User: The target is NTP pyrophosphatase, house-cleaning of non-canonical NTPs, from Xanthomonadaceae.

Target sequence: MINSRSSINELQEYVAATEKERNFADQSAIEKCLLLGEEVGELFKAVRRTSGLAVDPNSKATEVGSELADVLNYILAIANRYQIDLCAEFVAKERINSGRNWISNAAQ

Starting nanobody, numbered sequentially along the chain: QVQLVESGGGLVQAGGSLRLSCAASGSIDNFLLLGWYRQAPGKQRELVAAIGMFGTIIYADSVKGRFTLSRDNAKNTVYLQMNSLKPEDTAVYYCNVLRLRDYWGQGTQVTVSS

In silico complex, binder last:
């Protein structure tokens, strides 16, 4: 069971279970990468449409949010295929980034 | 290549208890899902209980509060403790490990008499 307070780890477990129920567990990481690429294209299209056709900002935010959720689903599915703890990887990477001296910040 | 061997099934009176065991031929520390499914005659195989790779345990609504999933890392064994058994729990119970592919045991019959 997931809800709006679910952790990234819980979402990874949920995606593994739902892919098994839907018979997608056999799709390779390469196939998921292709599908992720297609979904990122859909996200870019949603963002561009809000820039060019915006009449109702609430409708546009929901649409972008839906595409973001789909992108996240594919990222979680890829992480599962390598049995990567995505949250731990994010934390480890941000610790490295925090130690860097960013040139643009130093110039200001 | 993991072999799964179930044991502990049998005939039991309604209200009784059984403990199912699933011994794996290799380590079961590395999985996406690990647990139990069941199939009654004429029905589809359904999830009973599973543990995810980070330790979250999922139970079917029909068994929540009565069944407990556990494991023994030293013995590469997963258990299903079934309490307060009902006739509708009658089914073949299957051990399952999901990694890059599914591995299934051959199943063990559980029959609950009224």
């Amino acid at each position: 069971m997931i809800n709006s307070r679910s952790s990234i780890n819980e979402l990874q477990e949920y995606v593994a279970a739902t892919e098994k129920e839907r018979n997608f567990a056999d799709q390779s990481a390469i196939e998921k990468c292709l599908l992720l690429g297609e979904e990122v294209g859909e996200l870019f299209k949603a963002v561009r449409r809000t820039s060019g056709l915006a009449v109702d900002p609430n409708s546009k935010a929901t649409e972008v949010g839906s595409e973001l959720a789909d992108v996240l689903n594919y990222i979680l599915a890829i992480a599962n295929r390598y049995q990567i703890d995505l949250c731990a990887e994010f934390v480890a990477k941000e610790r490295i980034n925090s130690g860097r001296n960013w040139i643009s910040n130093a110039a200001q | 290549q993991v072999q799964l061997v179930e044991s502990g099934g049998g005939l039991v009176q309604a209200g009784g208890s059984l403990r199912l065991s699933c011994a794996a031929s290799g380590s079961i520390d590395n999985f996406l899902l690990l647990g139990w499914y069941r199939q009654a005659p004429g029905k589809q195989r359904e999830l009973v209980a599973a543990i995810g790779m980070f330790g979250t345990i999922i139970y079917a609504d029909s068994v929540k509060g009565r069944f407990t999933l556990s494991r023994d890392n030293a013995k590469n064994t997963v258990y299903l403790q079934m309490n307060s058994l009902k006739p509708e729990d009658t089914a073949v119970y299957y051990c399952n490990v999901l990694r890059l592919r599914d591995y299934w045991g051959q199943g063990t019959q559980v029959t609950v008499s009224s």

All structures and binding effects discussed here are computed, not measured.

The first mutant is L98D, in the nanobody's CDR3. Leu98 has no contacts to go by, because the starting design has no reliable placement on the target. What happens?

Reply: The change is predicted to improve binding, and this mutant becomes the baseline. The nanobody now settles into a defined position, with Asp98 lying against the target's Lys20 and forming a salt bridge to it. Leucine cannot pair with a positive charge, so the new carboxylate probably supplies an anchor that was missing.

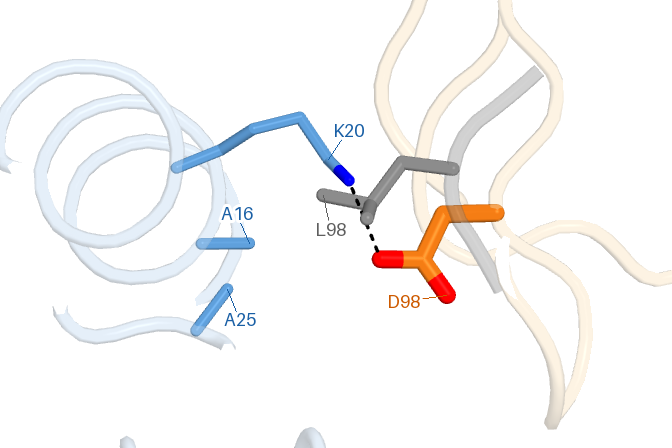
L98D is shown near the target's Ala16, Lys20 and Ala25, with the old side chain gray, the new one orange and target residues blue. Here and below, any dashes link polar atoms that lie close in one sampled model; the discussion ignores those that don't recur across predictions.

User: Asp102, also in CDR3, has its own salt bridge to the target's Lys20. What does D102G do?

Reply: Predicted affinity is much lower, so Asp102 stays. With glycine there, the complex no longer has a dependable arrangement. Asp98 alone does not appear to be enough to hold the lysine, and glycine's flexibility may also loosen the loop.

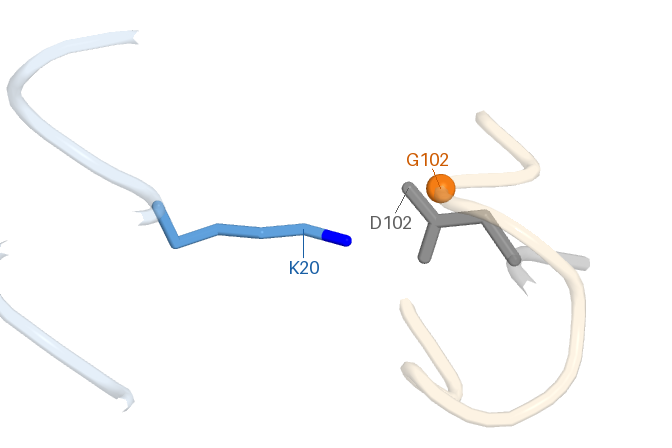
The close-up shows D102G with the target's Lys20.

User: What about N96Q? Asn96 in CDR3 rests against that same lysine.

Reply: It is predicted to be tolerated, with no real gain, and the baseline keeps Asn96. Glutamine also rests against Lys20. Elsewhere, the binder's Tyr37 and Leu47 pick up contacts with the target's Ala17, and Asp102 packs against Lys20, while Leu33 loses touch with the target's Ala16. The longer amide seems to do the same job, with the surrounding shifts roughly cancelling.

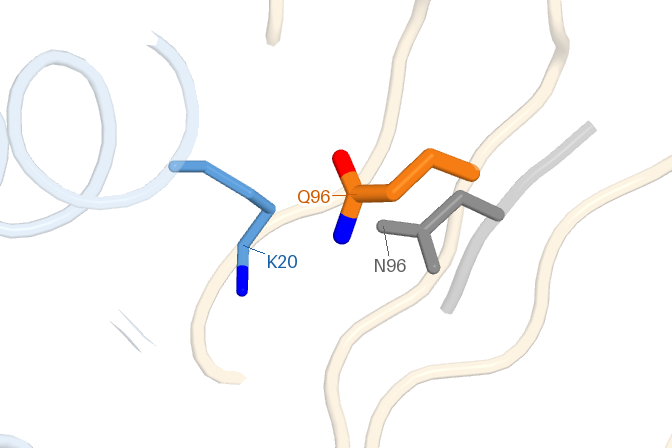
N96Q is drawn beside the target's Lys20.

User: Leu33 in CDR1 packs against the target's Ala16, Ala17 and Lys20. How does L33E fare?

Reply: The predicted effect is strongly negative, and the change is dropped. The mutant has no convincing placement on the target. Although Lys20 is close, the alanines offer only methyl groups, so the likely problem is burying a charge on a nonpolar patch that leucine covers well.

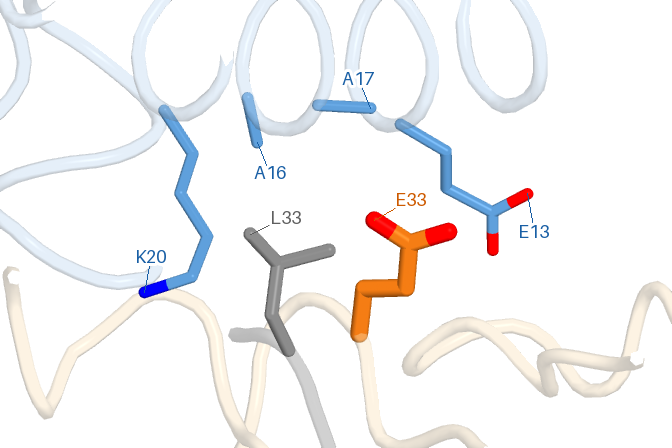
L33E appears with the target's Glu13, Ala16, Ala17 and Lys20.

User: Its CDR1 neighbor Leu32 touches the target's Ala16, Asn80 and Gln83. What comes of L32F?

Reply: This is computed to be unfavorable, so Leu32 remains. Phenylalanine reaches the same residues, and Tyr37 gains a hydrogen bond to the backbone of the target's Ala17. However, the binder loses backbone hydrogen bonds from Asn30 to the target's Gln83, and from Gly55 and Thr56 to its Glu13. The bulkier ring may nudge CDR1 and CDR2 away from their partners.

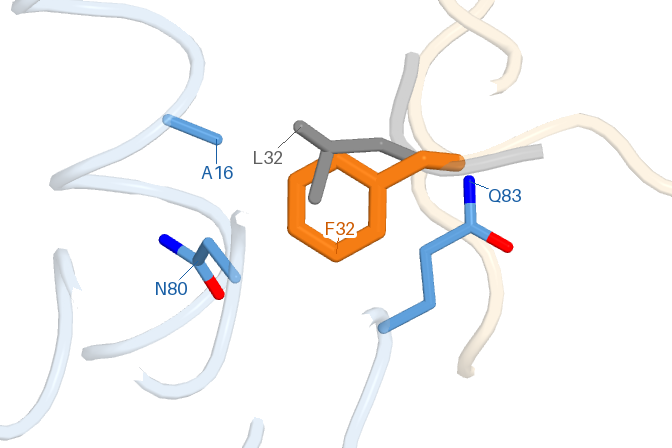
L32F is shown among the target's Ala16, Asn80 and Gln83.

User: In CDR2, Thr56 hydrogen-bonds to the target's Glu13 through both its backbone and its side chain. What does T56N do?

Reply: Predicted affinity is higher, and Asn56 joins the baseline. It keeps both kinds of hydrogen bond and also packs against Glu13. The binder's Tyr37 gains a hydrogen bond to the backbone of Ala17, while its Leu100 leaves Gln83. Asparagine's donor group reaches farther than threonine's hydroxyl, which plausibly gives a closer fit around the carboxylate.

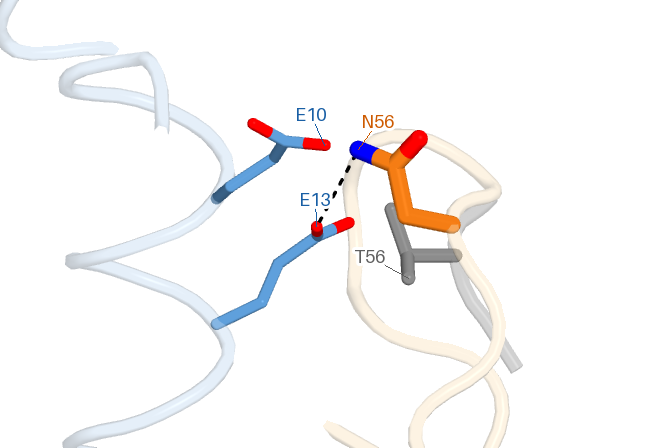
The view shows T56N with the target's Glu10 and Glu13.

User: Ile58, farther along CDR2, packs against the target's Glu13. How about I58M?

Reply: That change is predicted to be advantageous and is carried forward. Met58 still touches Glu13 and extends to the target's Met1 and Ala17, and the framework residue Leu47 now meets Met1 as well. A long, flexible side chain can probably spread over nonpolar surface that the branched isoleucine cannot reach.

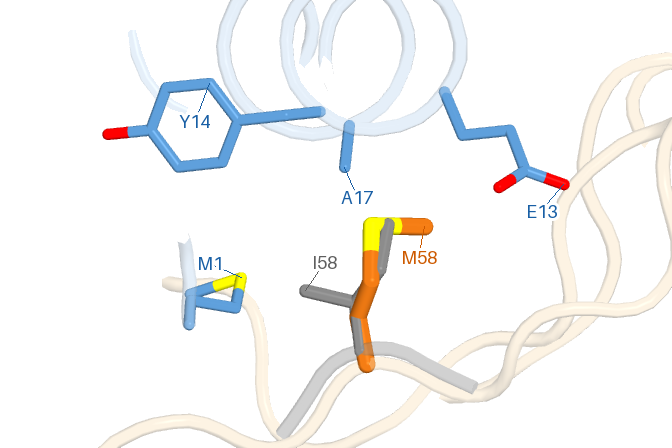
I58M is drawn with the target's Met1, Glu13, Tyr14 and Ala17.

User: In this baseline, the binder's Leu33 lies against the target's Ala17 and Lys20. What happens with L33H?

Reply: Histidine is predicted to impair binding severely, so the baseline is unchanged. No reliable bound arrangement remains. A rigid, polar ring is presumably a poor match for the methyl of Ala17 and the hydrocarbon stem of Lys20.

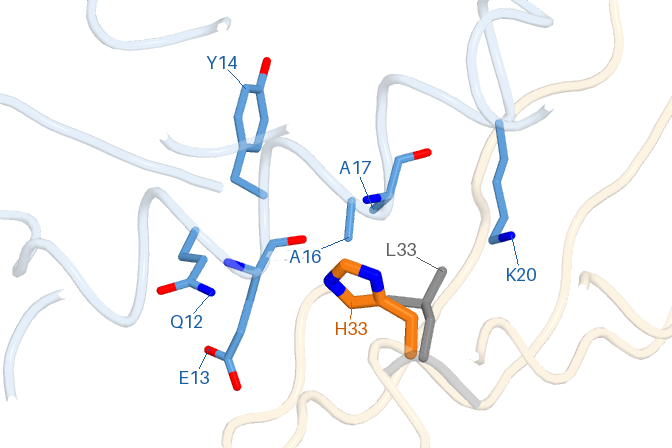
L33H is laid onto the earlier design's pose, near target residues including Ala16, Ala17 and Lys20.

User: And L33Q, which puts a flexible, neutral side chain where leucine meets Ala17 and Lys20?

Reply: Glutamine is also computed to be highly unfavorable, and Leu33 is retained. Again the nanobody finds no settled position. Since an uncharged amide fares like glutamate and histidine, polarity at this spot is a likelier explanation than charge alone.

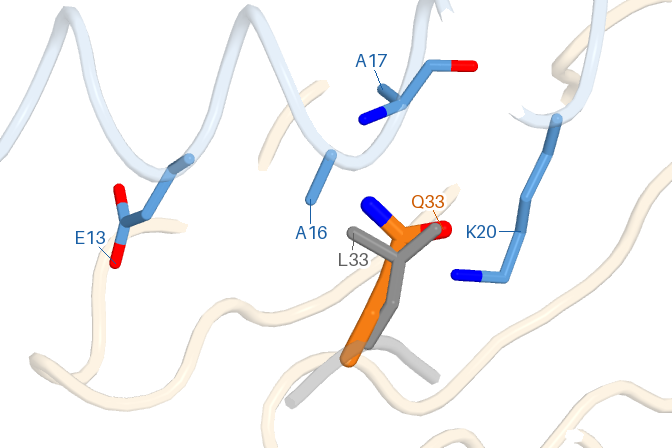
L33Q is shown with the target's Glu13, Ala16, Ala17 and Lys20.

User: The binder's Asp98 packs against the target's Lys20 and forms a salt bridge with it. What is the effect of D98G?

Reply: The predicted effect is negative, and Asp98 stays. Glycine only grazes Lys20. The binder's Asn96 gains a hydrogen bond to the lysine, but a neutral partner apparently cannot make up for the lost charge pairing and packing.

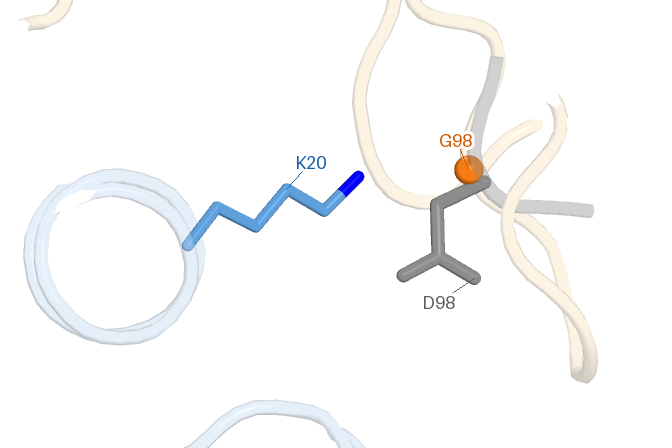
The close-up shows D98G beside the target's Lys20.

User: The next mutant combines L33A and F54H. Leu33 covers the target's Ala17 and Lys20. Phe54 in CDR2 packs against its Asn9, Gln12, Glu13 and Asp85, with a backbone hydrogen bond to Glu13. How does the pair do?

Reply: Together they are predicted to impair binding, and neither is kept. Ala33 makes only faint contact with Lys20. His54 retains Asn9 and Glu13, including the backbone bond, and hydrogen-bonds to Asp85, but no longer packs against Gln12 or Asp85. The binder's Met53 shifts from Gln83 to Asp85, Leu100 returns to Gln83, and Asn56 loses its backbone bond to Glu13.

Both changes reduce nonpolar coverage, a plausible cause, though their effects cannot be separated. The complex does keep a defined arrangement with the small, nonpolar Ala33, unlike with the polar replacements.

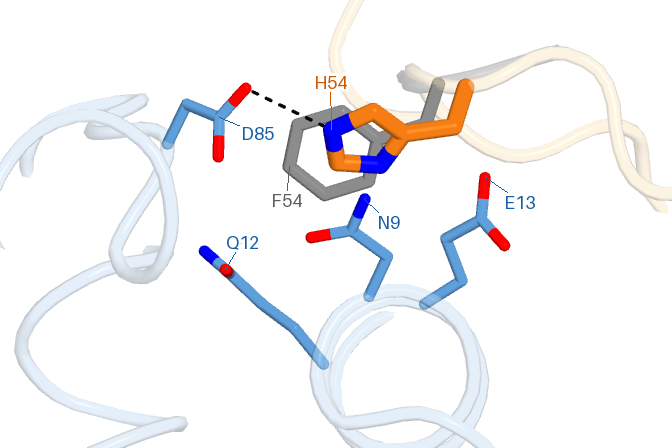
F54H is drawn with the target's Asn9, Gln12, Glu13 and Asp85.

User: What about D98E, at the binder aspartate that packs and pairs with the target's Lys20?

Reply: Predicted affinity is lower, so the baseline keeps aspartate. Glu98 preserves both the packing and the salt bridge, and the only contact lost is between the binder's Leu47 and the target's Ala17. The contacts do not explain the drop well. Aspartate outperforms leucine, glycine and glutamate here, which suggests that short reach matters along with charge.

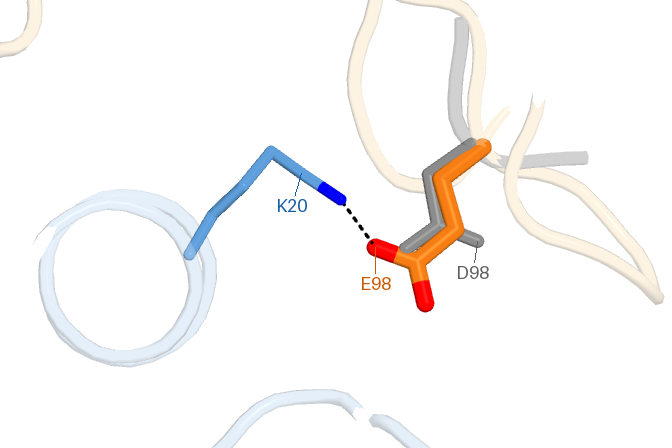
D98E appears next to the target's Lys20.

User: The binder's Leu32 still sits against the target's Ala16, Asn80 and Gln83. What does L32Y do?

Reply: It is predicted to be very damaging and is set aside. Tyrosine touches Ala16 and Asn80 but loses Gln83. The binder's Asp102 is no longer close to the like-charged Asp26 of the target, yet that relief does not rescue the mutant. Taken with phenylalanine, this suggests that an aromatic ring fits poorly here, although the contacts alone hardly account for so large a loss.

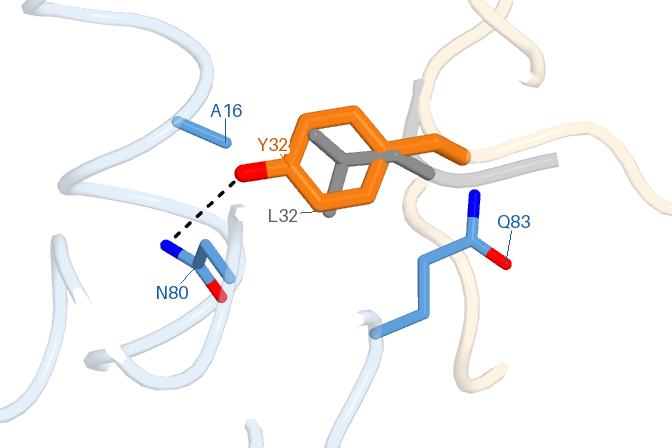
L32Y is shown with the target's Ala16, Asn80 and Gln83.

User: Met53 in CDR2 packs against the target's Gln83, and its backbone hydrogen-bonds to Glu13. How does M53F fare?

Reply: Predicted affinity falls sharply, and Met53 remains. Phe53 loses both interactions and just brushes Glu13. The binder's Gly55 and Asn56 also lose their backbone bonds to Glu13, and Leu32 comes off Gln83. The stiff ring probably cannot fit where methionine does, displacing the loop that cradles the glutamate.

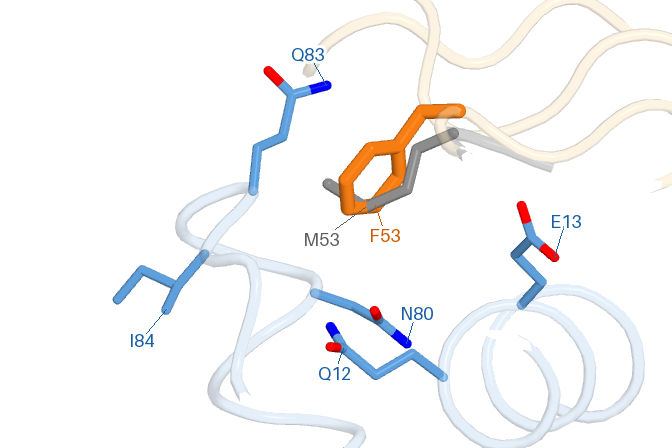
M53F is drawn among the target's Gln12, Glu13, Asn80, Gln83 and Ile84.

User: What about G52F together with M53L? Gly52 in CDR2 has only slight contact with the target's Glu13, while Met53 has its backbone bond to Glu13 and packs against Gln83.

Reply: The combination is computed to be strongly unfavorable, so both original residues stay. Phe52 packs against Glu13 and Ala17, and Leu53 keeps Gln83 but lacks the backbone bond. The framework's Leu47 loses the target's Met1, Ala17 and Glu21. The added ring may wedge the surfaces apart, or leucine may distort the loop, but this mutant cannot distinguish the two.

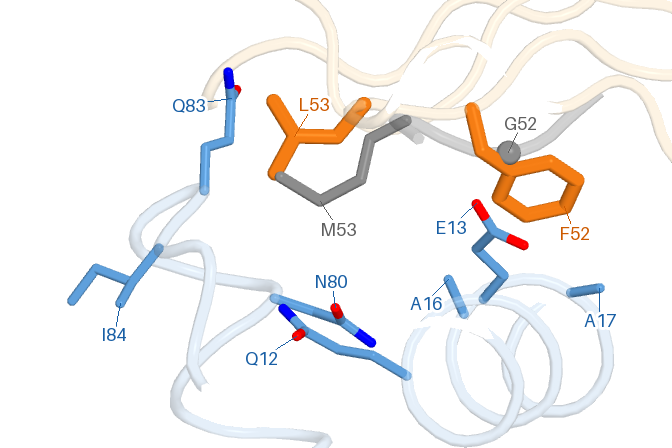
G52F and M53L are shown with target residues including Glu13, Ala17 and Gln83.

User: Another mutant pairs F31A with R101G. Phe31 in CDR1 only skims the target's Gln83, and Arg101 in CDR3 has no consistent contact with the target. What happens?

Reply: The pair is predicted to improve binding and becomes the baseline. Ala31 still skims Gln83 and Gly101 makes no lasting contact, so the contacts do not explain the gain. Trimming large side chains may help the loops settle, or removing a positive charge may ease the approach to Lys20. Neither change can be credited alone.

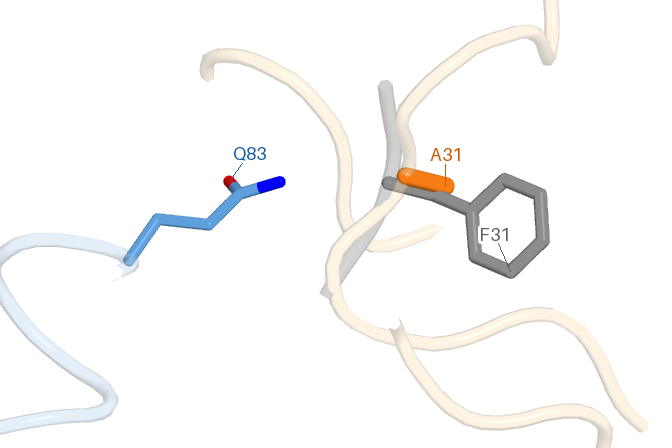
F31A is shown near the target's Gln83.

User: Which design is best overall?

Reply: The current baseline, which carries F31A, T56N, I58M, L98D and R101G. Its predicted binding is far better than that of the starting design, and its interface is modelled with confidence.

Final sequence: QVQLVESGGGLVQAGGSLRLSCAASGSIDNALLLGWYRQAPGKQRELVAAIGMFGNIMYADSVKGRFTLSRDNAKNTVYLQMNSLKPEDTAVYYCNVDRLGDYWGQGTQVTVSS

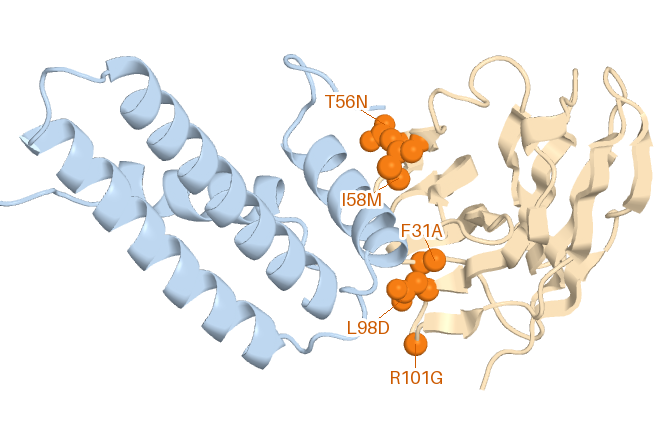
The whole final complex is shown with the target pale blue, the binder pale orange and the side chains that differ from the start as orange spheres.

User: What does this target want from a binder?

Reply: The predictions favor a binder built around the target's Lys20 and Glu13 and the nonpolar patch between them. At Lys20 they favor acidic partners, with aspartate at binder positions 98 and 102, and either asparagine or glutamine at 96. At Glu13 they favor hydrogen bonds from the CDR2 backbone, from Met53 through Asn56, reinforced by the Asn56 side chain. Phe54 covers the adjoining surface from the target's Asn9 to Asp85.

The nonpolar contacts are best served by aliphatic side chains: Leu33 over the target's Ala17 and Lys20, Leu32 against Ala16, Asn80 and Gln83, a flexible Met53 at Gln83, and Met58 reaching Met1, Tyr14 and Ala17. The framework contributes too, with Tyr37, Arg45, Leu47, Asp61 and Trp104 contacting the region around the target's Met1, Ala17, Lys20 and Glu21. Small residues at binder positions 31 and 101 are favored as a pair.

The predictions argue against polar or charged residues at binder position 33, aromatic rings at 32 or 53, phenylalanine at 52 combined with leucine at 53, removing either aspartate at Lys20, and lengthening Asp98 to glutamate.